The target is a DNA/RNA-binding protein Alba-like domain-containing protein from the TACK group: MFDAKMIEKTIDYTVEKFLITNEPVMELAMNVLEVLNKIGKITIKGKDESCPATVSVANIITQNVLNGTTKTDKISLSSEISDDGRMISTIEIIITKISN

The starting binder is a nanobody (VHH): EVQLVESGGGVVQPGGSLRLSCAASGFTFRKYSMSWVRQAPGKGPEWVSSIIWYSGKTLYADSVKGRFTISRDNSKNTLYLQMNSLRPEDTALYYCARDIYDFERHKLIILGDHSSQGTLVTVSS

This is the structural model for those sequences.
């Protein structure tokens, strides 16, 4: 057992992207919304087979809020080389809480 | 009733490898960043590595960078530490911990809120 007060690390969570995995889309959406509510803006990122789920998560968040309290700021399509040397598609979607 | 149970420690020669596991229960594992901390005999606790719950970003102490790899399997509520190229100075009792993030101070706070015994790693010839 160690004293947690002795160990803290400085890290800026606001620059990190939410990685969309093969988990259920509604569960992912709820987790993304939790982070979005705390920092006001989030980038969700999907790779390869997770690209469609990334779109679904963005739609659930922006369409499950009456009166449009969130919006999609930007959609970026790109590619990268995976660990096995294949080129895979990626999508990044920036979601922002609408400010008053 | 947070429980974190470490395993996989043992005695290895320098240059050897070990894989530590941490079985988690009593909290929603998926929603927490997780860390490995080690404590060598007669020394204070030393942060080793962390993995961020929503991004998957990994962070390492300079002393282990390039040799250790942290990972997790959310479907098994399990955290891992792959330790390669082990050195005598890696000898320590290894603990896993869950983390919380302070958004105002930009601090990852490593919690010691369980009573595990850790898993002992001894690197000697």
């Amino acid at each position: 057992m160690f004293d947690a007060k002795m160990i803290e690390k400085t890290i800026d969570y606001t620059v990190e992207k939410f990685l969309i995995t093969n988990e259920p889309v509604m569960e992912l959406a709820m987790n993304v919304l939790e982070v979005l509510n705390k920092i006001g803006k989030i980038t969700i990122k999907g790779k390869d087979e997770s690209c469609p789920a990334t779109v679904s998560v963005a739609n659930i968040i922006t369409q499950n809020v009456l009166n449009g309290t969130t919006k999609t700021d930007k959609i970026s399509l790109s590619s990268e080389i995976s660990d096995d040397g294949r080129m895979i598609s990626t999508i990044e979607i920036i979601i922002t809480k609408i400010s008053n | 009733e947070v429980q974190l149970v470490e395993s996989g420690g043992g005695v290895v020669q320098p240059g050897g490898s070990l894989r530590l596991s941490c079985a988690a229960s009593g909290f929603t594992f998926r929603k927490y960043s997780m860390s490995w901390v080690r404590q060598a005999p007669g020394k204070g606790p030393e942060w080793v590595s962390s993995i961020i719950w929503y991004s998957g970003k990994t962070l390492y102490a300079d002393s282990v960078k390039g040799r250790f790899t942290i990972s997790r399997d959310n479907s098994k509520n399990t955290l891992y530490l792959q330790m390669n190229s082990l050195r005598p100075e890696d000898t320590a009792l290894y603990y896993c911990a869950r983390d919380i993030y302070d958004f105002e101070r930009h601090k990852l706070i490593i919690l010691g809120d369980h009573s595990s015994q850790g898993t002992l790693v001894t690197v000697s010839s």

Numbering runs sequentially along each chain, not by an antibody scheme. At the site, binder residues 106, 108 and 110 pair backbone to backbone with target Ile11, Lys9 and Ile7. Binder aromatics cover a patch around target Tyr13, Phe18 and Val35, while target Glu8, Glu16, Glu23 and Glu34 form salt bridges with the binder. All structures and outcomes here are computed predictions, untested by experiment. Each variant edits the running best, initially the starting binder.

What happens with Arg30Gln, Ser33Gly and Tyr101Phe?

Prediction: The variant ranks far worse and has no reliable pose. In the running best, binder Arg30 forms a salt bridge with target Glu23, while binder Ser33 hydrogen-bonds to target Tyr13 and binder Tyr101 to the target backbone. Each edit removes a charge or hydroxyl, so any could contribute.

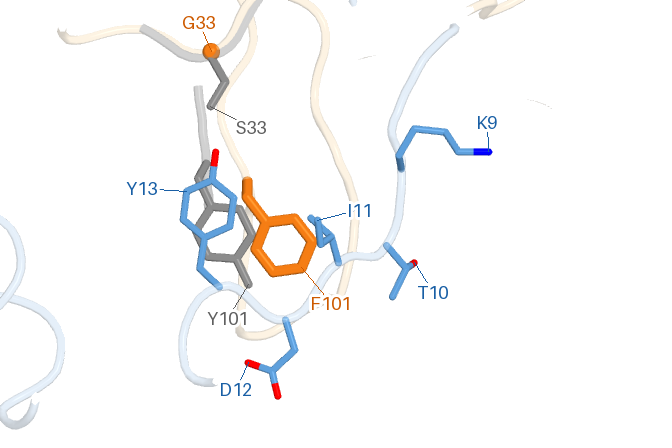
Tyr101Phe and Ser33Gly are overlaid on the earlier pose near target Ile11 and Tyr13, with old side chains gray, new ones orange and target residues blue. Here and below, any dashes link polar atoms that lie close in one sampled model; a bond that most other predictions lack is treated as absent in the text.

How do Arg30Lys, Ile110Leu and Leu111Lys fare?

Prediction: They score below the running best, and the binder's placement is uncertain. Position 30 stays positive, and binder Leu111 only grazes the target to begin with. Reshaping binder Ile110, which rests against target Ile7, may disturb the backbone pairing, though its effect is not isolated.

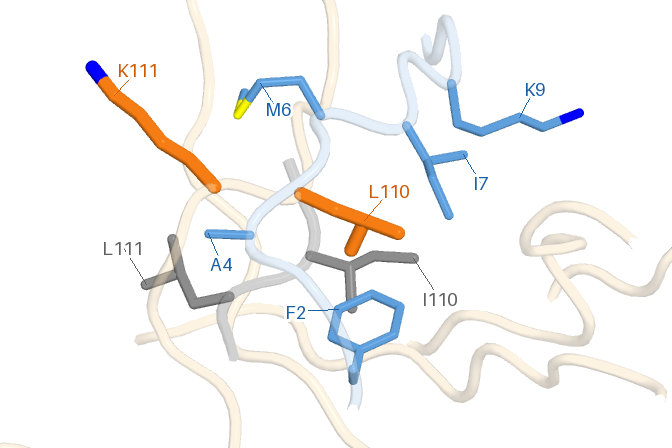
Ile110Leu and Leu111Lys appear with target Phe2, Met6 and Ile7.

What does Ser55Glu do alone?

Prediction: It brings a large predicted loss, with no dependable pose. Binder Ser55 lightly touches target Glu16, Lys17 and Leu19. A longer, negative side chain could crowd this spot or repel target Glu16.

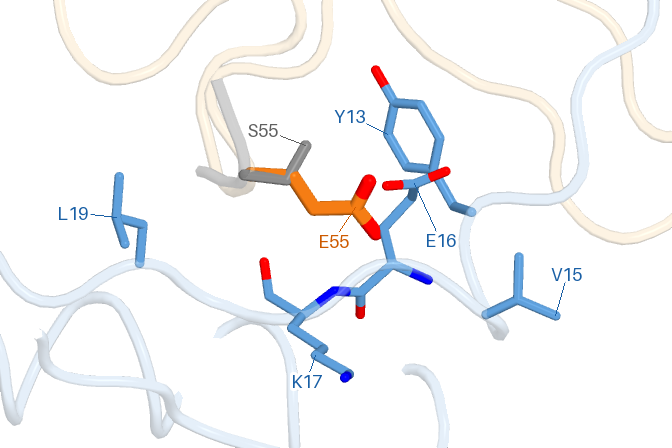
Ser55Glu is overlaid on the earlier pose beside target Glu16, Lys17 and Leu19.

Where do Ile52Val, Tyr101Asn and Leu108Ser leave the design?

Prediction: It ranks worse and cannot be placed confidently. All three original binder residues lean on target Tyr13, and the first two also on target Ile11. Shrinking them together plausibly leaves that surface poorly covered.

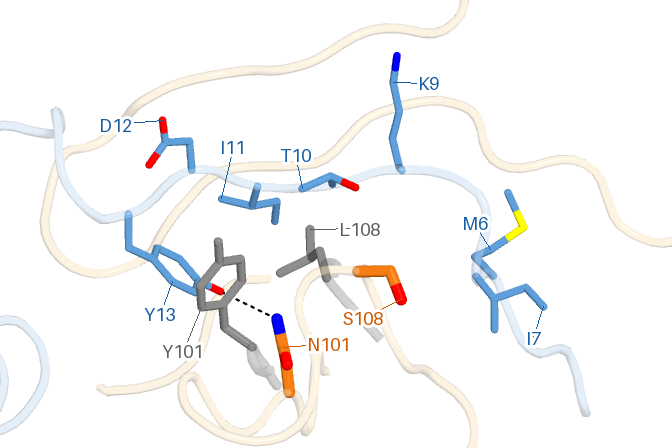
Leu108Ser and Tyr101Asn are shown with target Lys9, Ile11 and Tyr13.

What follows from Tyr54Phe, Ser55Tyr and Leu111Phe?

Prediction: Binding is predicted to weaken, and the pose is unresolved. Position 54 keeps the ring that lies against target Phe18 and Val35 but loses the hydroxyl bonded to the backbone of target Tyr13. Bulky rings also replace two lightly contacting binder residues, so crowding is another possible cause.

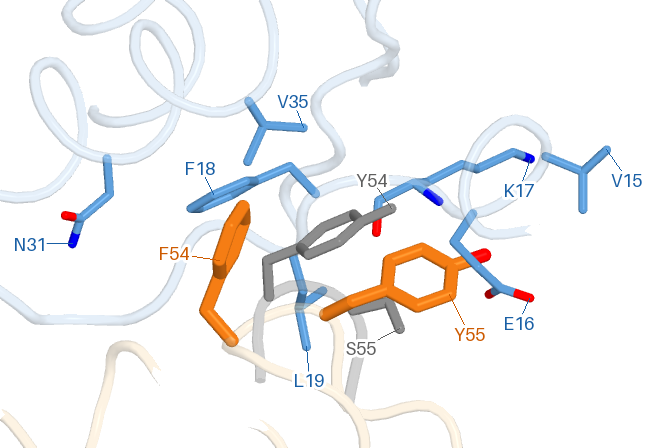
Tyr54Phe and Ser55Tyr are overlaid on the earlier pose near target Glu16, Phe18 and Leu19.

How does the pair His106Gly and Leu108Ile compare?

Prediction: It scores far below the running best, without a trustworthy pose. The original residues make backbone hydrogen bonds to target Ile11 and Lys9. Side chains influence backbone shape, so flexible glycine or beta-branched isoleucine might unsettle this pairing.

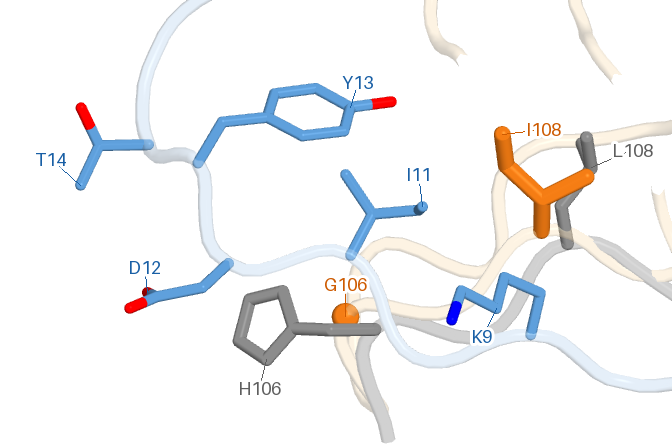
Leu108Ile and His106Gly appear beside target Lys9, Ile11 and Tyr13.

What about Leu108Phe by itself?

Prediction: It is predicted to diminish binding sharply, and no clear pose emerges. Binder Leu108 pairs with target Lys9 and fits against target Tyr13. Phenylalanine is also hydrophobic, which suggests that size and shape matter here.

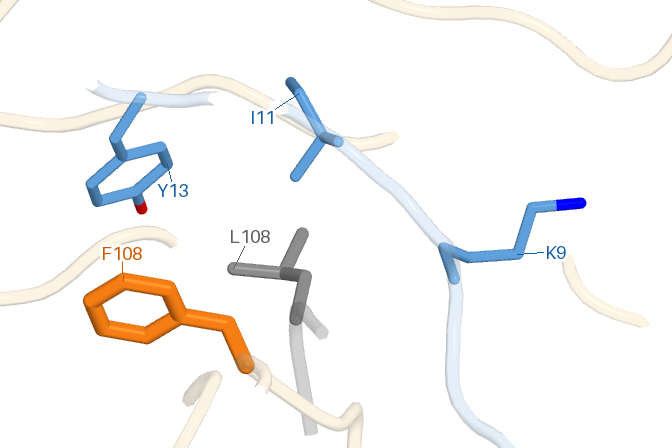
Leu108Phe is overlaid on the earlier pose with target Lys9, Ile11 and Tyr13.

What is the effect of Arg105Lys?

Prediction: The variant ranks worse. Binder Arg105 forms a salt bridge with target Glu8, whereas lysine makes no lasting target contact. The charge is unchanged, so arginine's reach and broad guanidinium group probably make the difference.

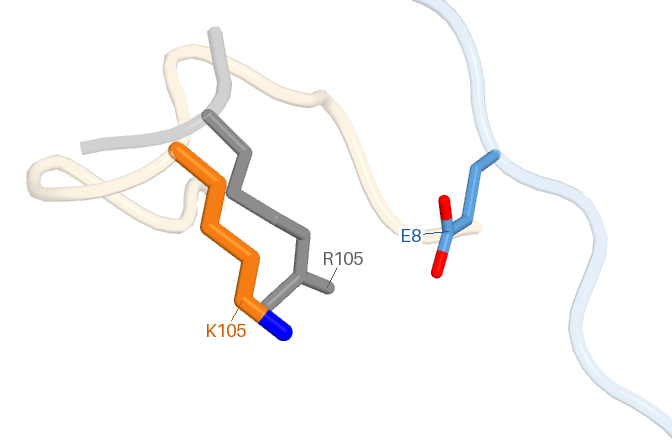
Arg105Lys is shown with target Glu8.

How does the design respond to Tyr54Asn, Ser55Thr and Leu111Asn?

Prediction: The result is a large predicted loss, with placement uncertain. Binder Tyr54 nestles among target Tyr13, Glu16, Lys17, Phe18 and Val35, a space that asparagine is unlikely to fill. The other two positions start with little contact, but their edits may share the blame.

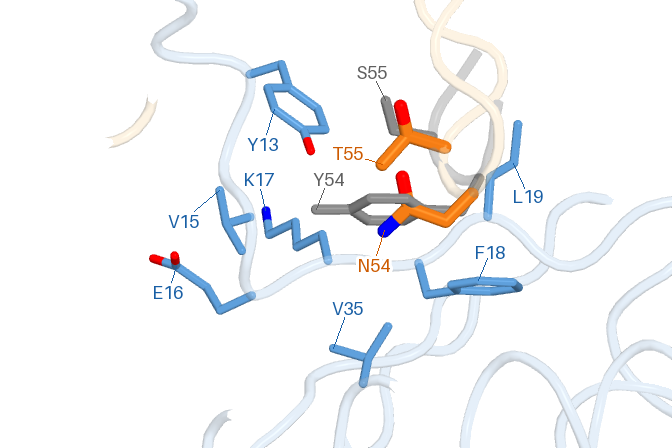
Tyr54Asn and Ser55Thr appear with target Glu16, Phe18 and Val35.

What comes of Ser55His with His106Trp?

Prediction: The pair ranks far worse and yields no reliable pose. Both edits add bulk, one near target Glu16 and the other where the binder backbone pairs with target Ile11. Either spot may lack room.

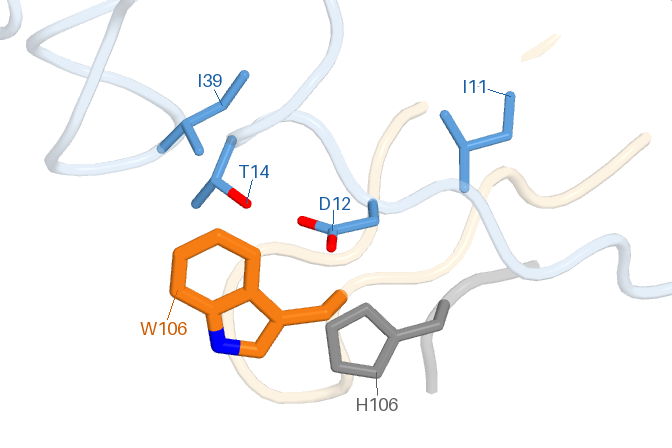
His106Trp is shown with target Ile11, Asp12 and Ile39.

How do Ile52Tyr, Phe103Ile and Gly112Asn score?

Prediction: They score far below the running best, leaving the pose in doubt. Binder Phe103 spreads over target Tyr13, Lys38 and Ile39, and binder Ile52 sits against target Ile11 and Tyr13. Removing one ring and adding another could spoil the fit, while replacing the lightly contacting binder Gly112 may restrict the loop.

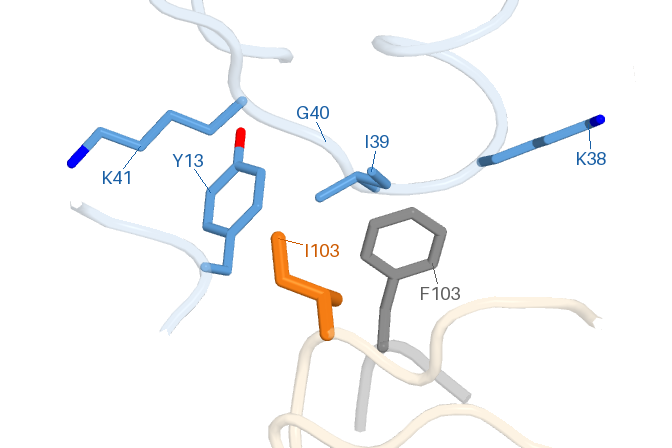
Phe103Ile appears with target Tyr13, Lys38 and Ile39.

What happens with Lys57Arg and Tyr101Ala?

Prediction: The variant ranks far better and replaces the starting binder as the running best. Binder Arg57 keeps the salt bridge to target Glu16. Binder Ala101 still touches target Tyr13 but gives up tyrosine's hydrogen bonds and its contact with target Ile11.

Elsewhere, binder Ser55 gains a hydrogen bond to target Glu16, binder His106 one to the backbone of target Ile11, and binder Arg30 a salt bridge to target Glu27, while binder Ile52 leaves target Tyr13. Removing the large ring may let the loops settle differently, but neither edit is tested alone.

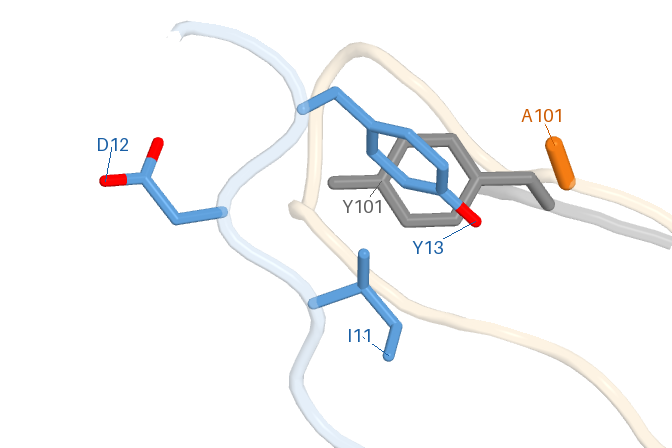
Tyr101Ala is shown with target Ile11, Asp12 and Tyr13.

What does Ala101Asp do?

Prediction: It is predicted to strengthen binding and is carried forward. Aspartate keeps the contact with target Tyr13 and adds a hydrogen bond to it, and binder Tyr54 picks up packing against the same residue. A short hydrogen-bond acceptor seems well suited to this spot.

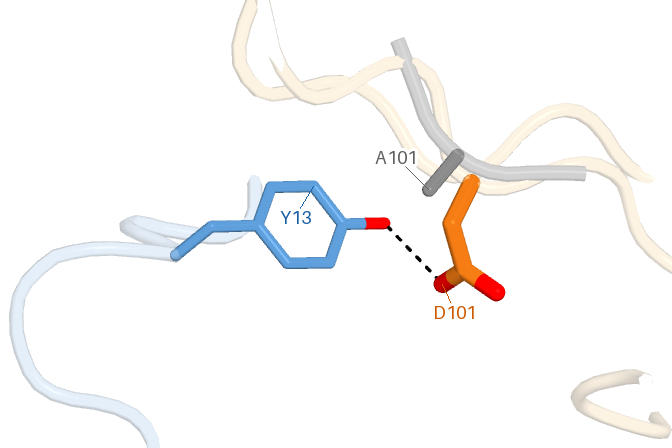
Ala101Asp appears beside target Tyr13.

Where do Ser55Asn, Asp102Glu and Gly112Ser rank?

Prediction: They rank far worse and are dropped. Binder Asn55 keeps the hydrogen bond to target Glu16 and adds one to the backbone of target Lys17. Binder Ser112 gains a backbone bond with target Lys5, and position 102 still only brushes target Tyr13. Binder Tyr95 loses its hold on target Met1, but other contacts form, so the contacts do not explain the size of the loss.

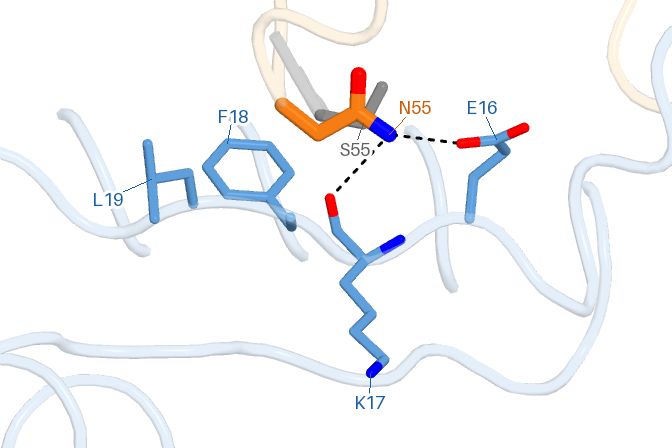
Ser55Asn is shown with target Glu16 and Lys17.

What follows from Tyr54Phe, Glu104Ala and Leu111Ser?

Prediction: They bring a predicted gain, and all three join the running best. Binder Phe54 preserves tyrosine's packing and its backbone bond to target Leu19. Position 104 has no stable target contact before or after, and binder Ser111 largely lets go of target Met6. Binder His106 now lies against target Tyr13, which may help, but no single edit can take the credit.

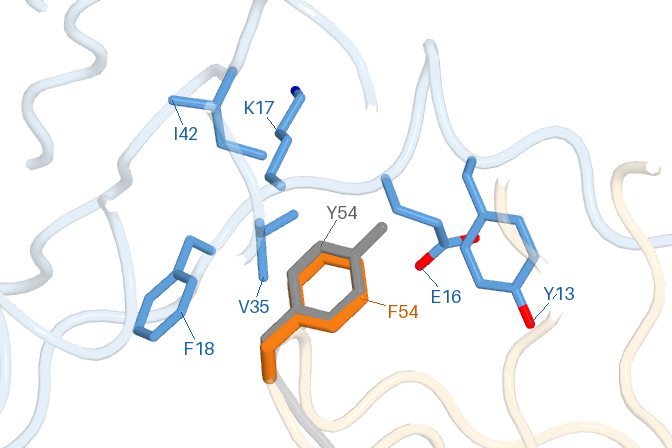
Tyr54Phe appears among target Tyr13, Phe18 and Val35.

How do Phe54Tyr and Phe103Glu fare?

Prediction: The variant scores below the running best and is not kept. Binder Tyr54 retains most of phenylalanine's contacts but not the one with target Tyr13. Binder Glu103 still meets target Tyr13 and Ile39 but loses target Val35 and Lys38. A charge on this largely hydrophobic patch is a plausible cause, though the edits are not separated.

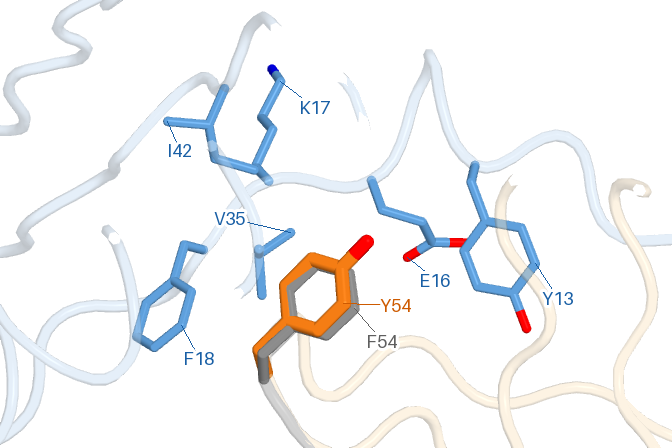
Phe54Tyr is shown among target Tyr13, Phe18 and Val35.

The overall best carries Tyr54Phe, Lys57Arg, Tyr101Asp, Glu104Ala and Leu111Ser, ranks far better than the start and has a confidently predicted interface: EVQLVESGGGVVQPGGSLRLSCAASGFTFRKYSMSWVRQAPGKGPEWVSSIIWFSGRTLYADSVKGRFTISRDNSKNTLYLQMNSLRPEDTALYYCARDIDDFARHKLIISGDHSSQGTLVTVSS

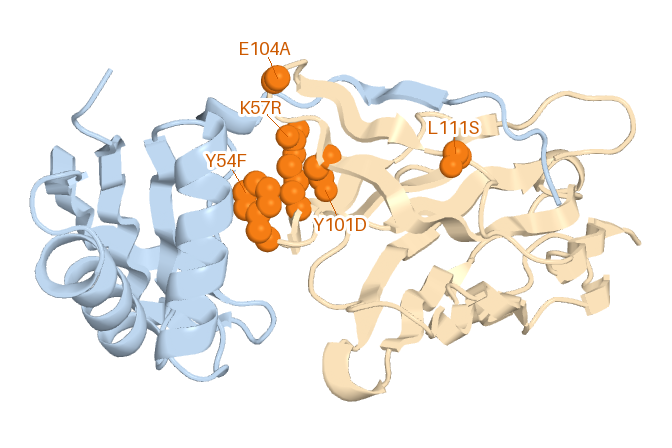
The final complex shows the target in pale blue and the binder in pale orange, with side chains that differ from the start as orange spheres.

The predictions favor a binder that pairs its backbone with target Ile7, Lys9 and Ile11, using binder Ile110, Leu108 and His106. They favor aromatics at binder positions 53, 54 and 103, covering target Tyr13, Phe18, Val35 and Ile39, and a short side chain at 101, preferably aspartate, which hydrogen-bonds to target Tyr13. Binder Val37, Pro45 and Tyr95 cover target Phe2, although no variant tests them.

For the acidic residues, the favored design places binder Arg57 and a small Ser55 at target Glu16, binder Arg105 at target Glu8, and binder Arg30 and Lys31 at target Glu23 and Glu34.

Single edits argue against glutamate at binder position 55, lysine at 105 and phenylalanine at 108. Combined edits suggest, less firmly, avoiding other larger residues at 55, loss of the rings at 54 or 103, and changes to the residues whose backbone pairs with the target.